# Side-chain swaps in a minibinder against RsfS

The starting design was a 63-residue minibinder, modelled with two helices lying against the ribosomal silencing factor RsfS from Verrucomicrobiota. Every effect came from comparing predicted interfaces, so structures and outcomes alike were computed, not measured.

Target sequence: MHSLSRTASSGRNHPPRETLPGAIEITPESLATTCADLASNKKAENIVVLDLRDISTFTDFFVICSGSSEPQLKAIANEIETRLREDHSVRPVAIDGFPASQWMVLDFLQVVVHIFHQDKRAFYSLEDLWGDAPRIQWQTTAVR

Starting binder: MKFSVDLLKEEFEMFRDIKEDKDVGLARLFLKIMKDALKRIEDEEARKLAEELIKEIEEFISQ

Backbone model:
Amino acid sequence: MHSLSRTASSGRNHPPRETLPGAIEITPESLATTCADLASNKKAENIVVLDLRDISTFTDFFVICSGSSEPQLKAIANEIETRLREDHSVRPVAIDGFPASQWMVLDFLQVVVHIFHQDKRAFYSLEDLWGDAPRIQWQTTAVR
Amino acid sequence: MKFSVDLLKEEFEMFRDIKEDKDVGLARLFLKIMKDALKRIEDEEARKLAEELIKEIEEFISQ
Repeated sequence: MHSLSRTASSGRNHPPRETLPGAIEITPESLATTCADLASNKKAENIVVLDLRDISTFTDFFVICSGSSEPQLKAIANEIETRLREDHSVRPVAIDGFPASQWMVLDFLQVVVHIFHQDKRAFYSLEDLWGDAPRIQWQTTAVR
Repeated sequence: MKFSVDLLKEEFEMFRDIKEDKDVGLARLFLKIMKDALKRIEDEEARKLAEELIKEIEEFISQ
């Protein structure tokens, strides 16, 4: 058996060895605020981060934001996906919706990002389902 | 948490759009959202509508 023997090399360097990087250090809250910052880089509007840790049974945070055109929705989603993958080794477990449906979702399990066209967001009022949820201050780099 | 019948009508519209797009992944997410919401709905009529919506989402997913 063997085992055991995974310690043959340098201990456990490899598997947690790959423990690397930003993925290990990024917490769900930081992941959510990073998603909000990335959405802002593509000029998303009305960005909110909702703390659902005491409310939801399936996730810890929602990030909800708006764009004004289908190309912008796609740009927001691409920015978030690409930067999280490259900078933190984080990938969504699912990407649902699409720009033409005016509602896209990036599901990172503990953080779910909703990217709406602004008209669809106003009509659906999805965030009103969590009107009591605490909001996380996410903006730390722009005008205060 | 206060939900009105009017708010739930918006959620039914959201599900109709999901169903027209045949987006099973988004339907599964929406189901989780509505089950969490159901636990916090106090108004009886809104609860019945949310339960109805949940049932419809479940039926769609199981197809």

The binder's N-terminal loop and helix 1 gathered M1, F3, L7 and E11 around target L129. Farther along, binder M14 and I18 met target W103, and binder D17 formed a salt bridge with target K120. Helix 2 laid L26, L29 and I33 across a largely hydrophobic surface that included target F58, W103, V105 and W130. Binder D36 hydrogen-bonded to target S56 and T57, and binder R40 to the backbone of target L129.

Each mutant was made from the incumbent, the best design at that point, and compared with it. Swaps always refer to the binder, as do residues not marked as the target's.

## Helix 2 and the N-terminal loop

K39I left predicted affinity about level and was not kept. Lysine and isoleucine both only grazed target T57, so there was probably little to gain or lose.

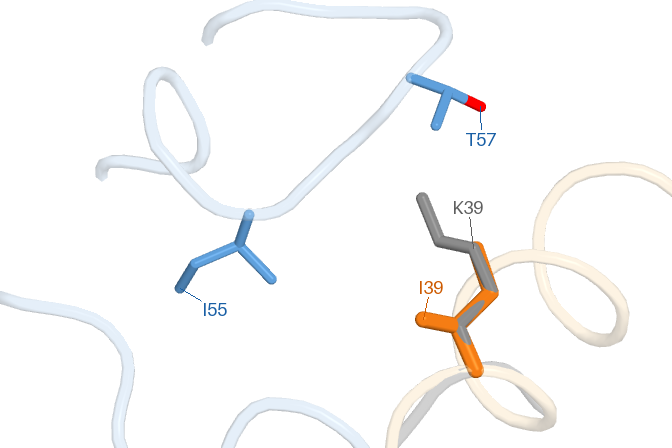
K39I beside target I55 and T57, with the old side chain gray, the new one orange and target residues blue. These views use one predicted model apiece and draw its polar contacts as dashes; the text goes by what most predictions agree on, which may be fewer bonds.

F3I+L29F outperformed the starting design in silico and became the incumbent. I3 stayed against target L129. F29 kept leucine's contacts with target F58 and V105 and also reached target W103, V112 and H114, while K32 gained a salt bridge to target D107. Fuller coverage of the hydrophobic surface may have helped, but neither swap was tested alone.

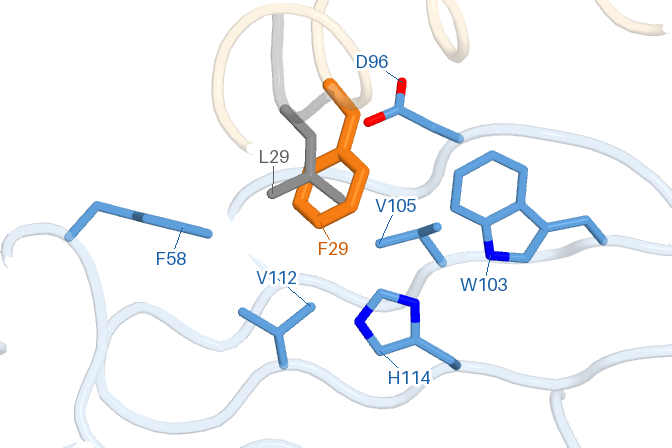
L29F among target F58, W103, V105, V112 and H114.

With K32N+R40L, predicted affinity fell sharply. N32 lay against target F58 without the salt bridge to target D107. L40 still touched target I55 but lost target W130 and the hydrogen bond to the backbone of target L129, which a leucine side chain cannot donate. Either polar loss could have mattered.

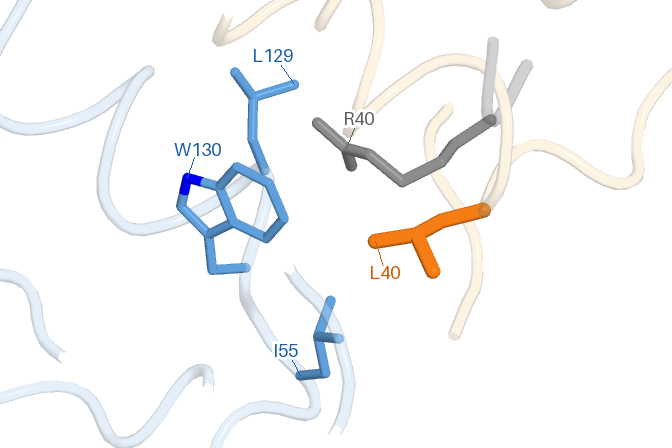
R40L near target I55, L129 and W130.

F29V was predicted to be harmless but offered no advantage, so F29 stayed. Valine reached only target D96 and V105, and the K32 salt bridge disappeared. Apparently neither the ring's wider reach nor that bridge was essential here, which cautioned against crediting the earlier gain to F29 alone.

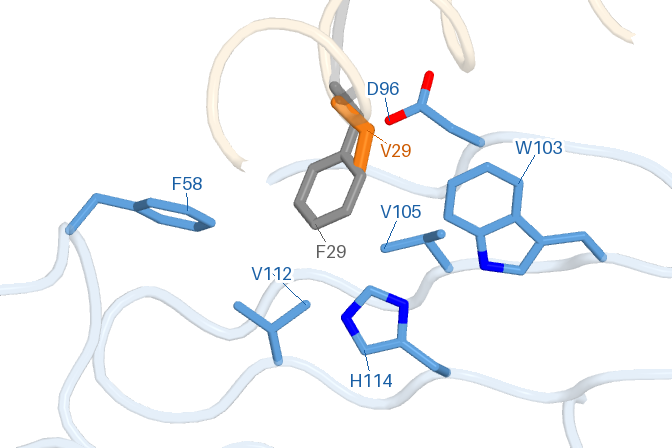
F29V with target F58, D96, W103, V105 and H114.

F30Y+D36W+R40Y underperformed badly in silico. In the incumbent, F30 touched target W103, D36 hydrogen-bonded to target S56, W130 and the T57 backbone, and R40 bonded to the backbone of target L129. The mutant could not be placed reliably, leaving its contacts unknown. Bulky rings may have been a poor fit for that polar network.

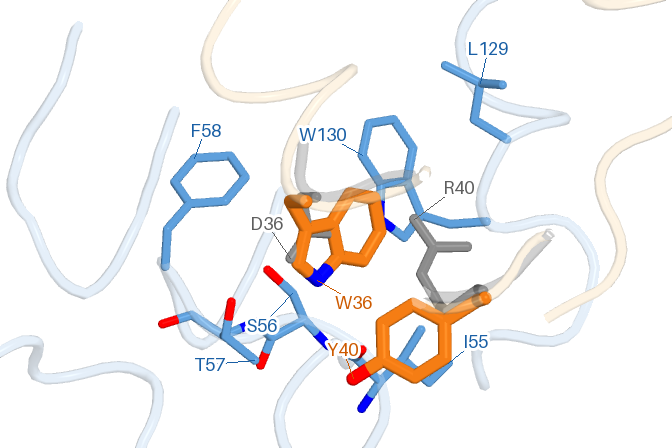
D36W+R40Y laid onto the earlier design's pose, near target S56, T57, L129 and W130.

## Both helices, around target W103 and Y124

E13D+M14S+D23S was expected to hurt and was dropped. M14 had rested on target W103 and F116, whereas serine met target Y124 instead. D13 only brushed target F123, and S23 lost aspartate's faint contact with the loop around target F98. Removing methionine's long hydrophobic chain was a plausible cause, though not an isolated one.

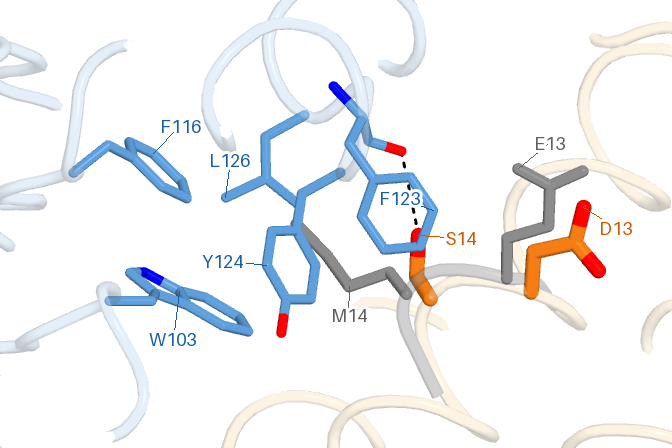
M14S+E13D with target W103, F116, F123 and Y124.

I18F+I33F+R40L was predicted to be very harmful. F18 remained on target W103, and F33 exchanged that residue for target F62 and L129 while keeping target L126 and W130. L40 retained nonpolar contacts but again lost the backbone hydrogen bond. Both R40L mutants had thus fared very poorly, which implicated that swap without separating it from its companions.

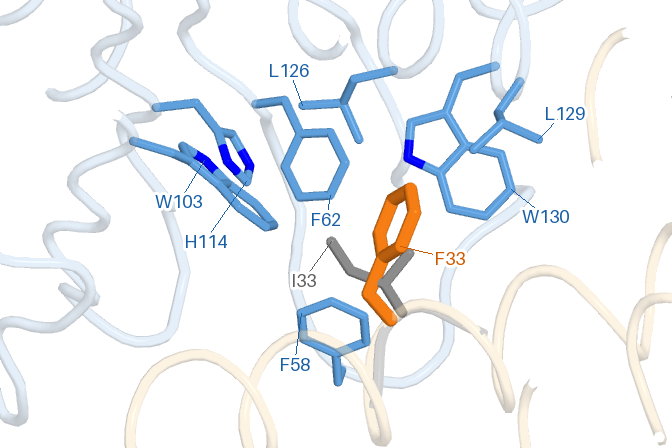
I33F among target F62, W103, L126, L129 and W130.

L7M made no appreciable difference to computed affinity, and leucine was retained. Both side chains lay against target D128 and L129, suggesting that either medium-sized hydrophobic residue could serve.

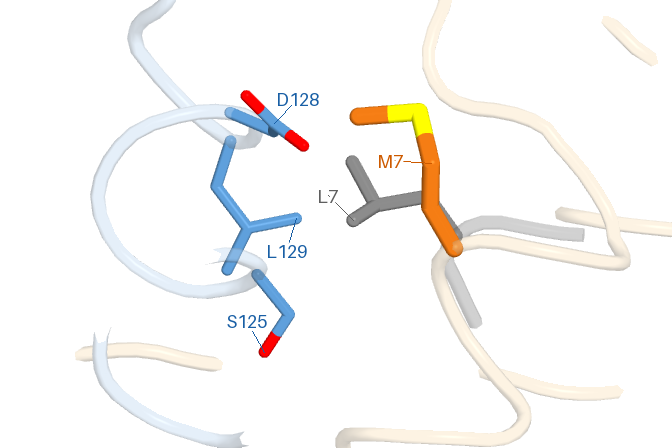
L7M beside target S125, D128 and L129.

Predicted affinity rose with E10K, which joined the incumbent. Glutamate had only skimmed target S125; lysine hydrogen-bonded to it and leaned on target Y124. Its long methylene chain probably suited the aromatic ring while leaving the amine free to donate a bond. Other contacts shifted too, with E11 moving from target L129 to L126 and D21 reaching target F98.

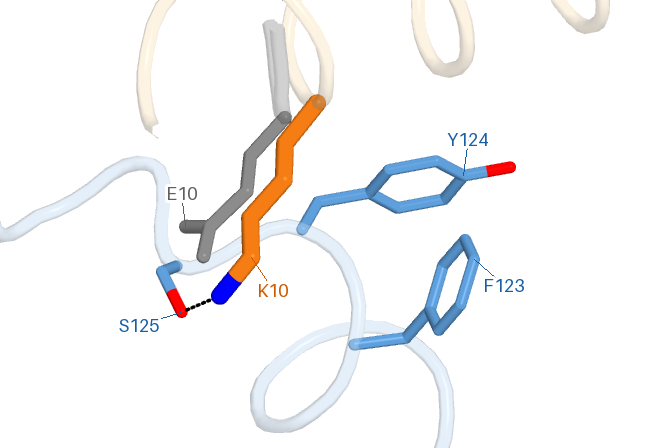
E10K beside target F123, Y124 and S125.

For I18R+A37E, predicted affinity fell steeply. I18 had been at the fringe of target W103, and A37 had sat against target L129. No dependable arrangement emerged for the mutant, so contacts could not explain the result. One possibility was that a charged glutamate fitted poorly where a methyl group had faced leucine.

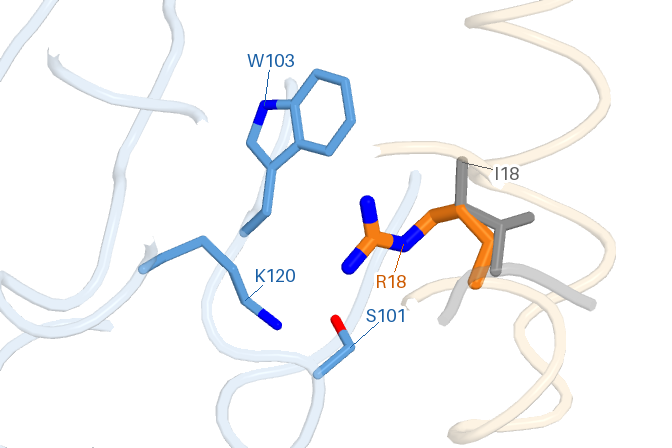
I18R near target S101, W103 and K120.

## The N-terminus and the polar contacts of helix 2

M1Q was neutral in silico and left the incumbent unchanged. Glutamine kept the contact with target G131 and the hydrogen bond to target D132. That bond came from the binder's backbone, which probably explained the tolerance.

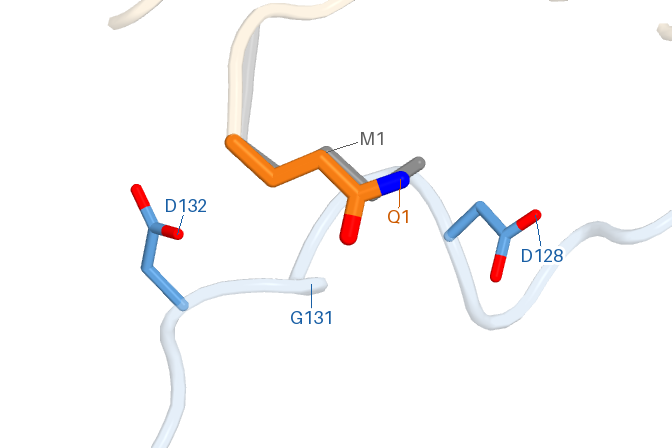
M1Q near target D128, G131 and D132.

L26I+D36K was expected to hurt greatly. I26 preserved leucine's contacts and added target V105. K36 bonded to target T57 and touched target F58, but gave up aspartate's bonds to target S56, W130 and the T57 backbone. A long cationic donor seemed a poor replacement for a short acceptor, although several helix 1 contacts also vanished.

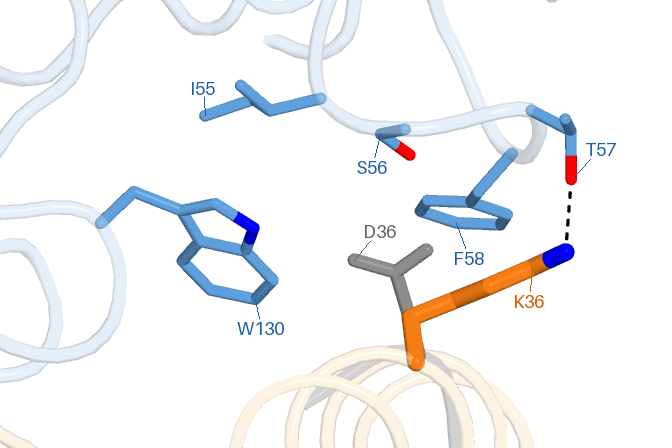
D36K among target S56, T57, F58 and W130.

M1Q+I3Y+K32M underperformed the incumbent in silico. Y3 added a hydrogen bond to the backbone of target L129, but Q1 lost the bond to target D132, M32 could not form the salt bridge, and R40 parted from target W130. Since M1Q alone had been neutral, suspicion fell on the other swaps or the combination.

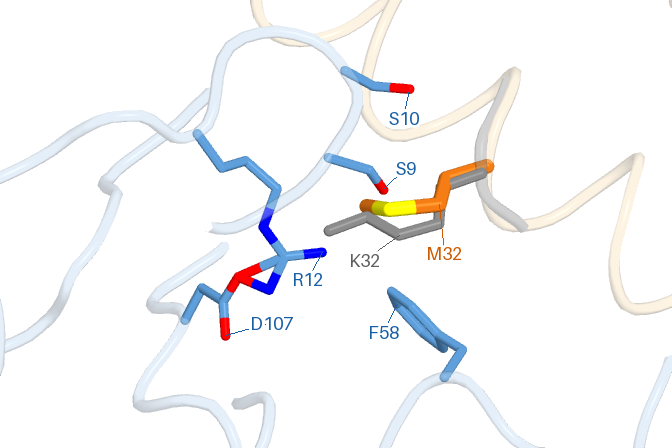
K32M with target S9, S10, R12, F58 and D107.

## The surface from target Y124 to W130

A large fall in predicted affinity followed I3M+L7E+K10Y. M3 still met target L129, but E7 lost leucine's hold on target S125, D128 and L129. Y10 merely brushed target F123 and Y124, without lysine's hydrogen bond. Repulsion between E7 and target D128 may have compounded these losses.

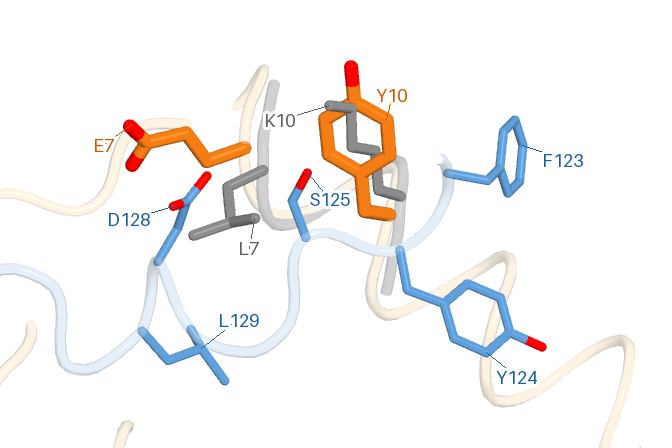
K10Y+L7E along target F123, Y124, S125, D128 and L129.

M1K+L7V+I33Y was predicted to be harmful. Y33 gained target F62 and L129 and a hydrogen bond to target W130. However, K1 scarcely reached target D132, the shorter V7 lost target S125, and K10 let go of target Y124 and S125. The losses elsewhere may have outweighed anything the ring added.

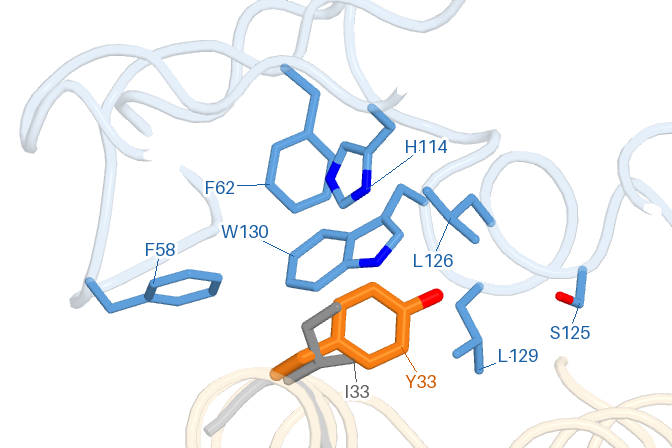
I33Y among target F62, L126, L129 and W130.

D36A lowered predicted affinity and was discarded. Alanine kept the contact with target F58 but none of the hydrogen bonds to target S56, T57 and W130. Polar contacts from M1, K32 and K39 also lapsed. This single swap supported the inference that the carboxylate helped seat helix 2.

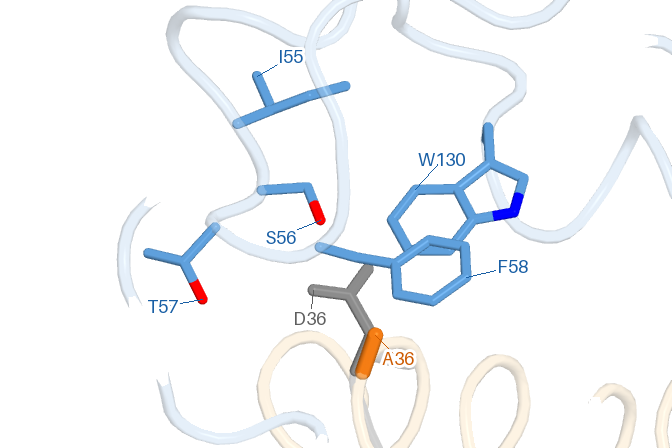
D36A beside target S56, T57, F58 and W130.

M1Q+E13G+I33M was predicted to be helpful and became the incumbent. I33 had touched target L126 and W130; methionine also reached target F62, W103 and H114, perhaps because an unbranched chain could bend between the rings. G13 replaced glutamate's contact with target Y124 by a backbone hydrogen bond, and Q1 kept the bond to target D132. M1Q alone had been neutral, making E13G and I33M the likelier contributors, in unknown shares.

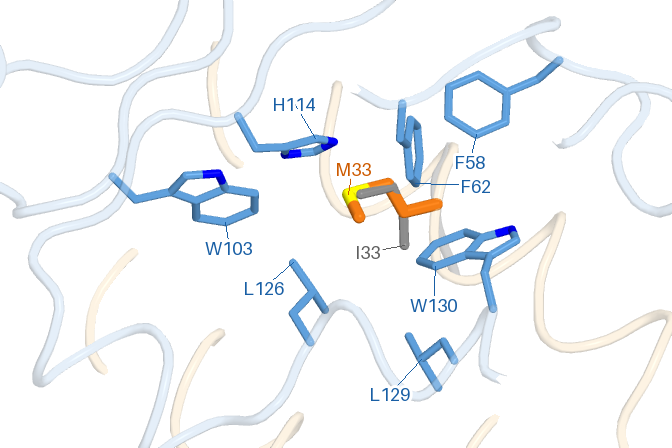
I33M among target F62, W103, H114, L126 and W130.

I3Y+K10N underperformed by a wide margin in silico. Y3 again bonded to the backbone of target L129. The shorter N10 stayed on target Y124 but lost the bond to target S125, and G13 lost its bond to target Y124. This fitted a preference for lysine at position 10, though I3Y had also appeared in an earlier unfavorable mutant.

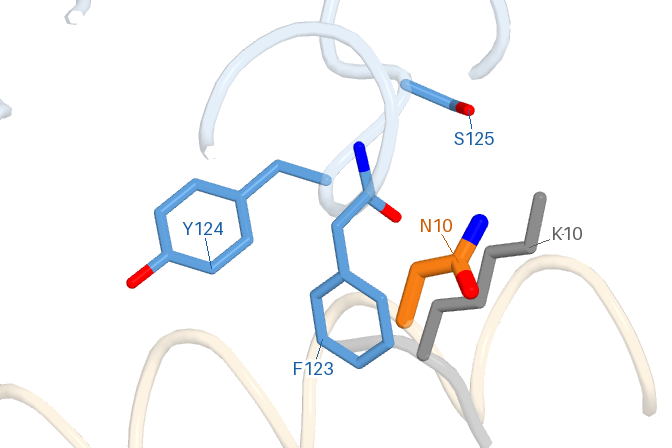
K10N beside target F123, Y124 and S125.

## The whole interface

The best design carried M1Q+F3I+E10K+E13G+L29F+I33M. It far outperformed the start in silico, and its interface was predicted with confidence.

Final binder: QKISVDLLKKEFGMFRDIKEDKDVGLARFFLKMMKDALKRIEDEEARKLAEELIKEIEEFISQ

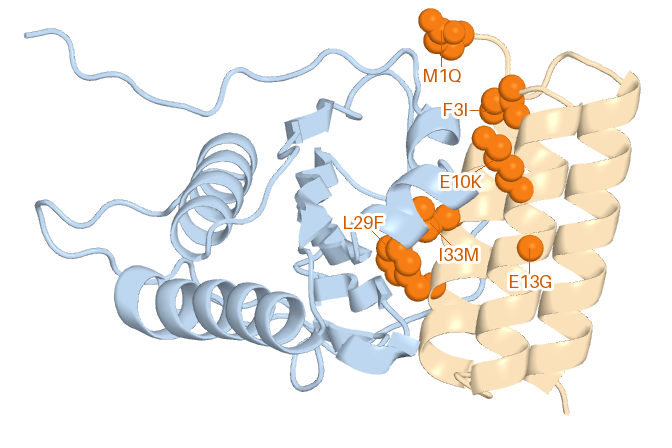
The final complex, with the target pale blue, the binder pale orange and side chains that differ from the start as orange spheres.

On helix 2, the predictions favored a hydrophobic center bordered by precise hydrogen bonds. L26, F29, F30 and M33 covered the surface around target F58, F62, W103, V105 and L126. Position 29 accepted valine as well as phenylalanine. At position 33, flexible methionine accompanied a gain, whereas aromatic rings appeared only in unfavorable combinations. At the border, the favored residues were a short acceptor, D36, for target S56, T57 and W130, and a long donor, R40, for the backbone of target I55 and L129.

Along the N-terminal loop and helix 1, they favored aliphatic residues at positions 3 and 7 against target L129, lysine at 10 for target Y124 and S125, and methionine at 14 against target W103. D17 kept its salt bridge to target K120 but was never varied. Positions 1 and 39 tolerated the single swaps tried.

Keeping K10 and D36 had the most direct support, since each was tested alone. On the weaker evidence of combined swaps, the predictions also argued against replacing R40 or K32, shrinking M14, placing tyrosine at position 3, or putting acidic side chains at positions 7 and 37, which faced target L129.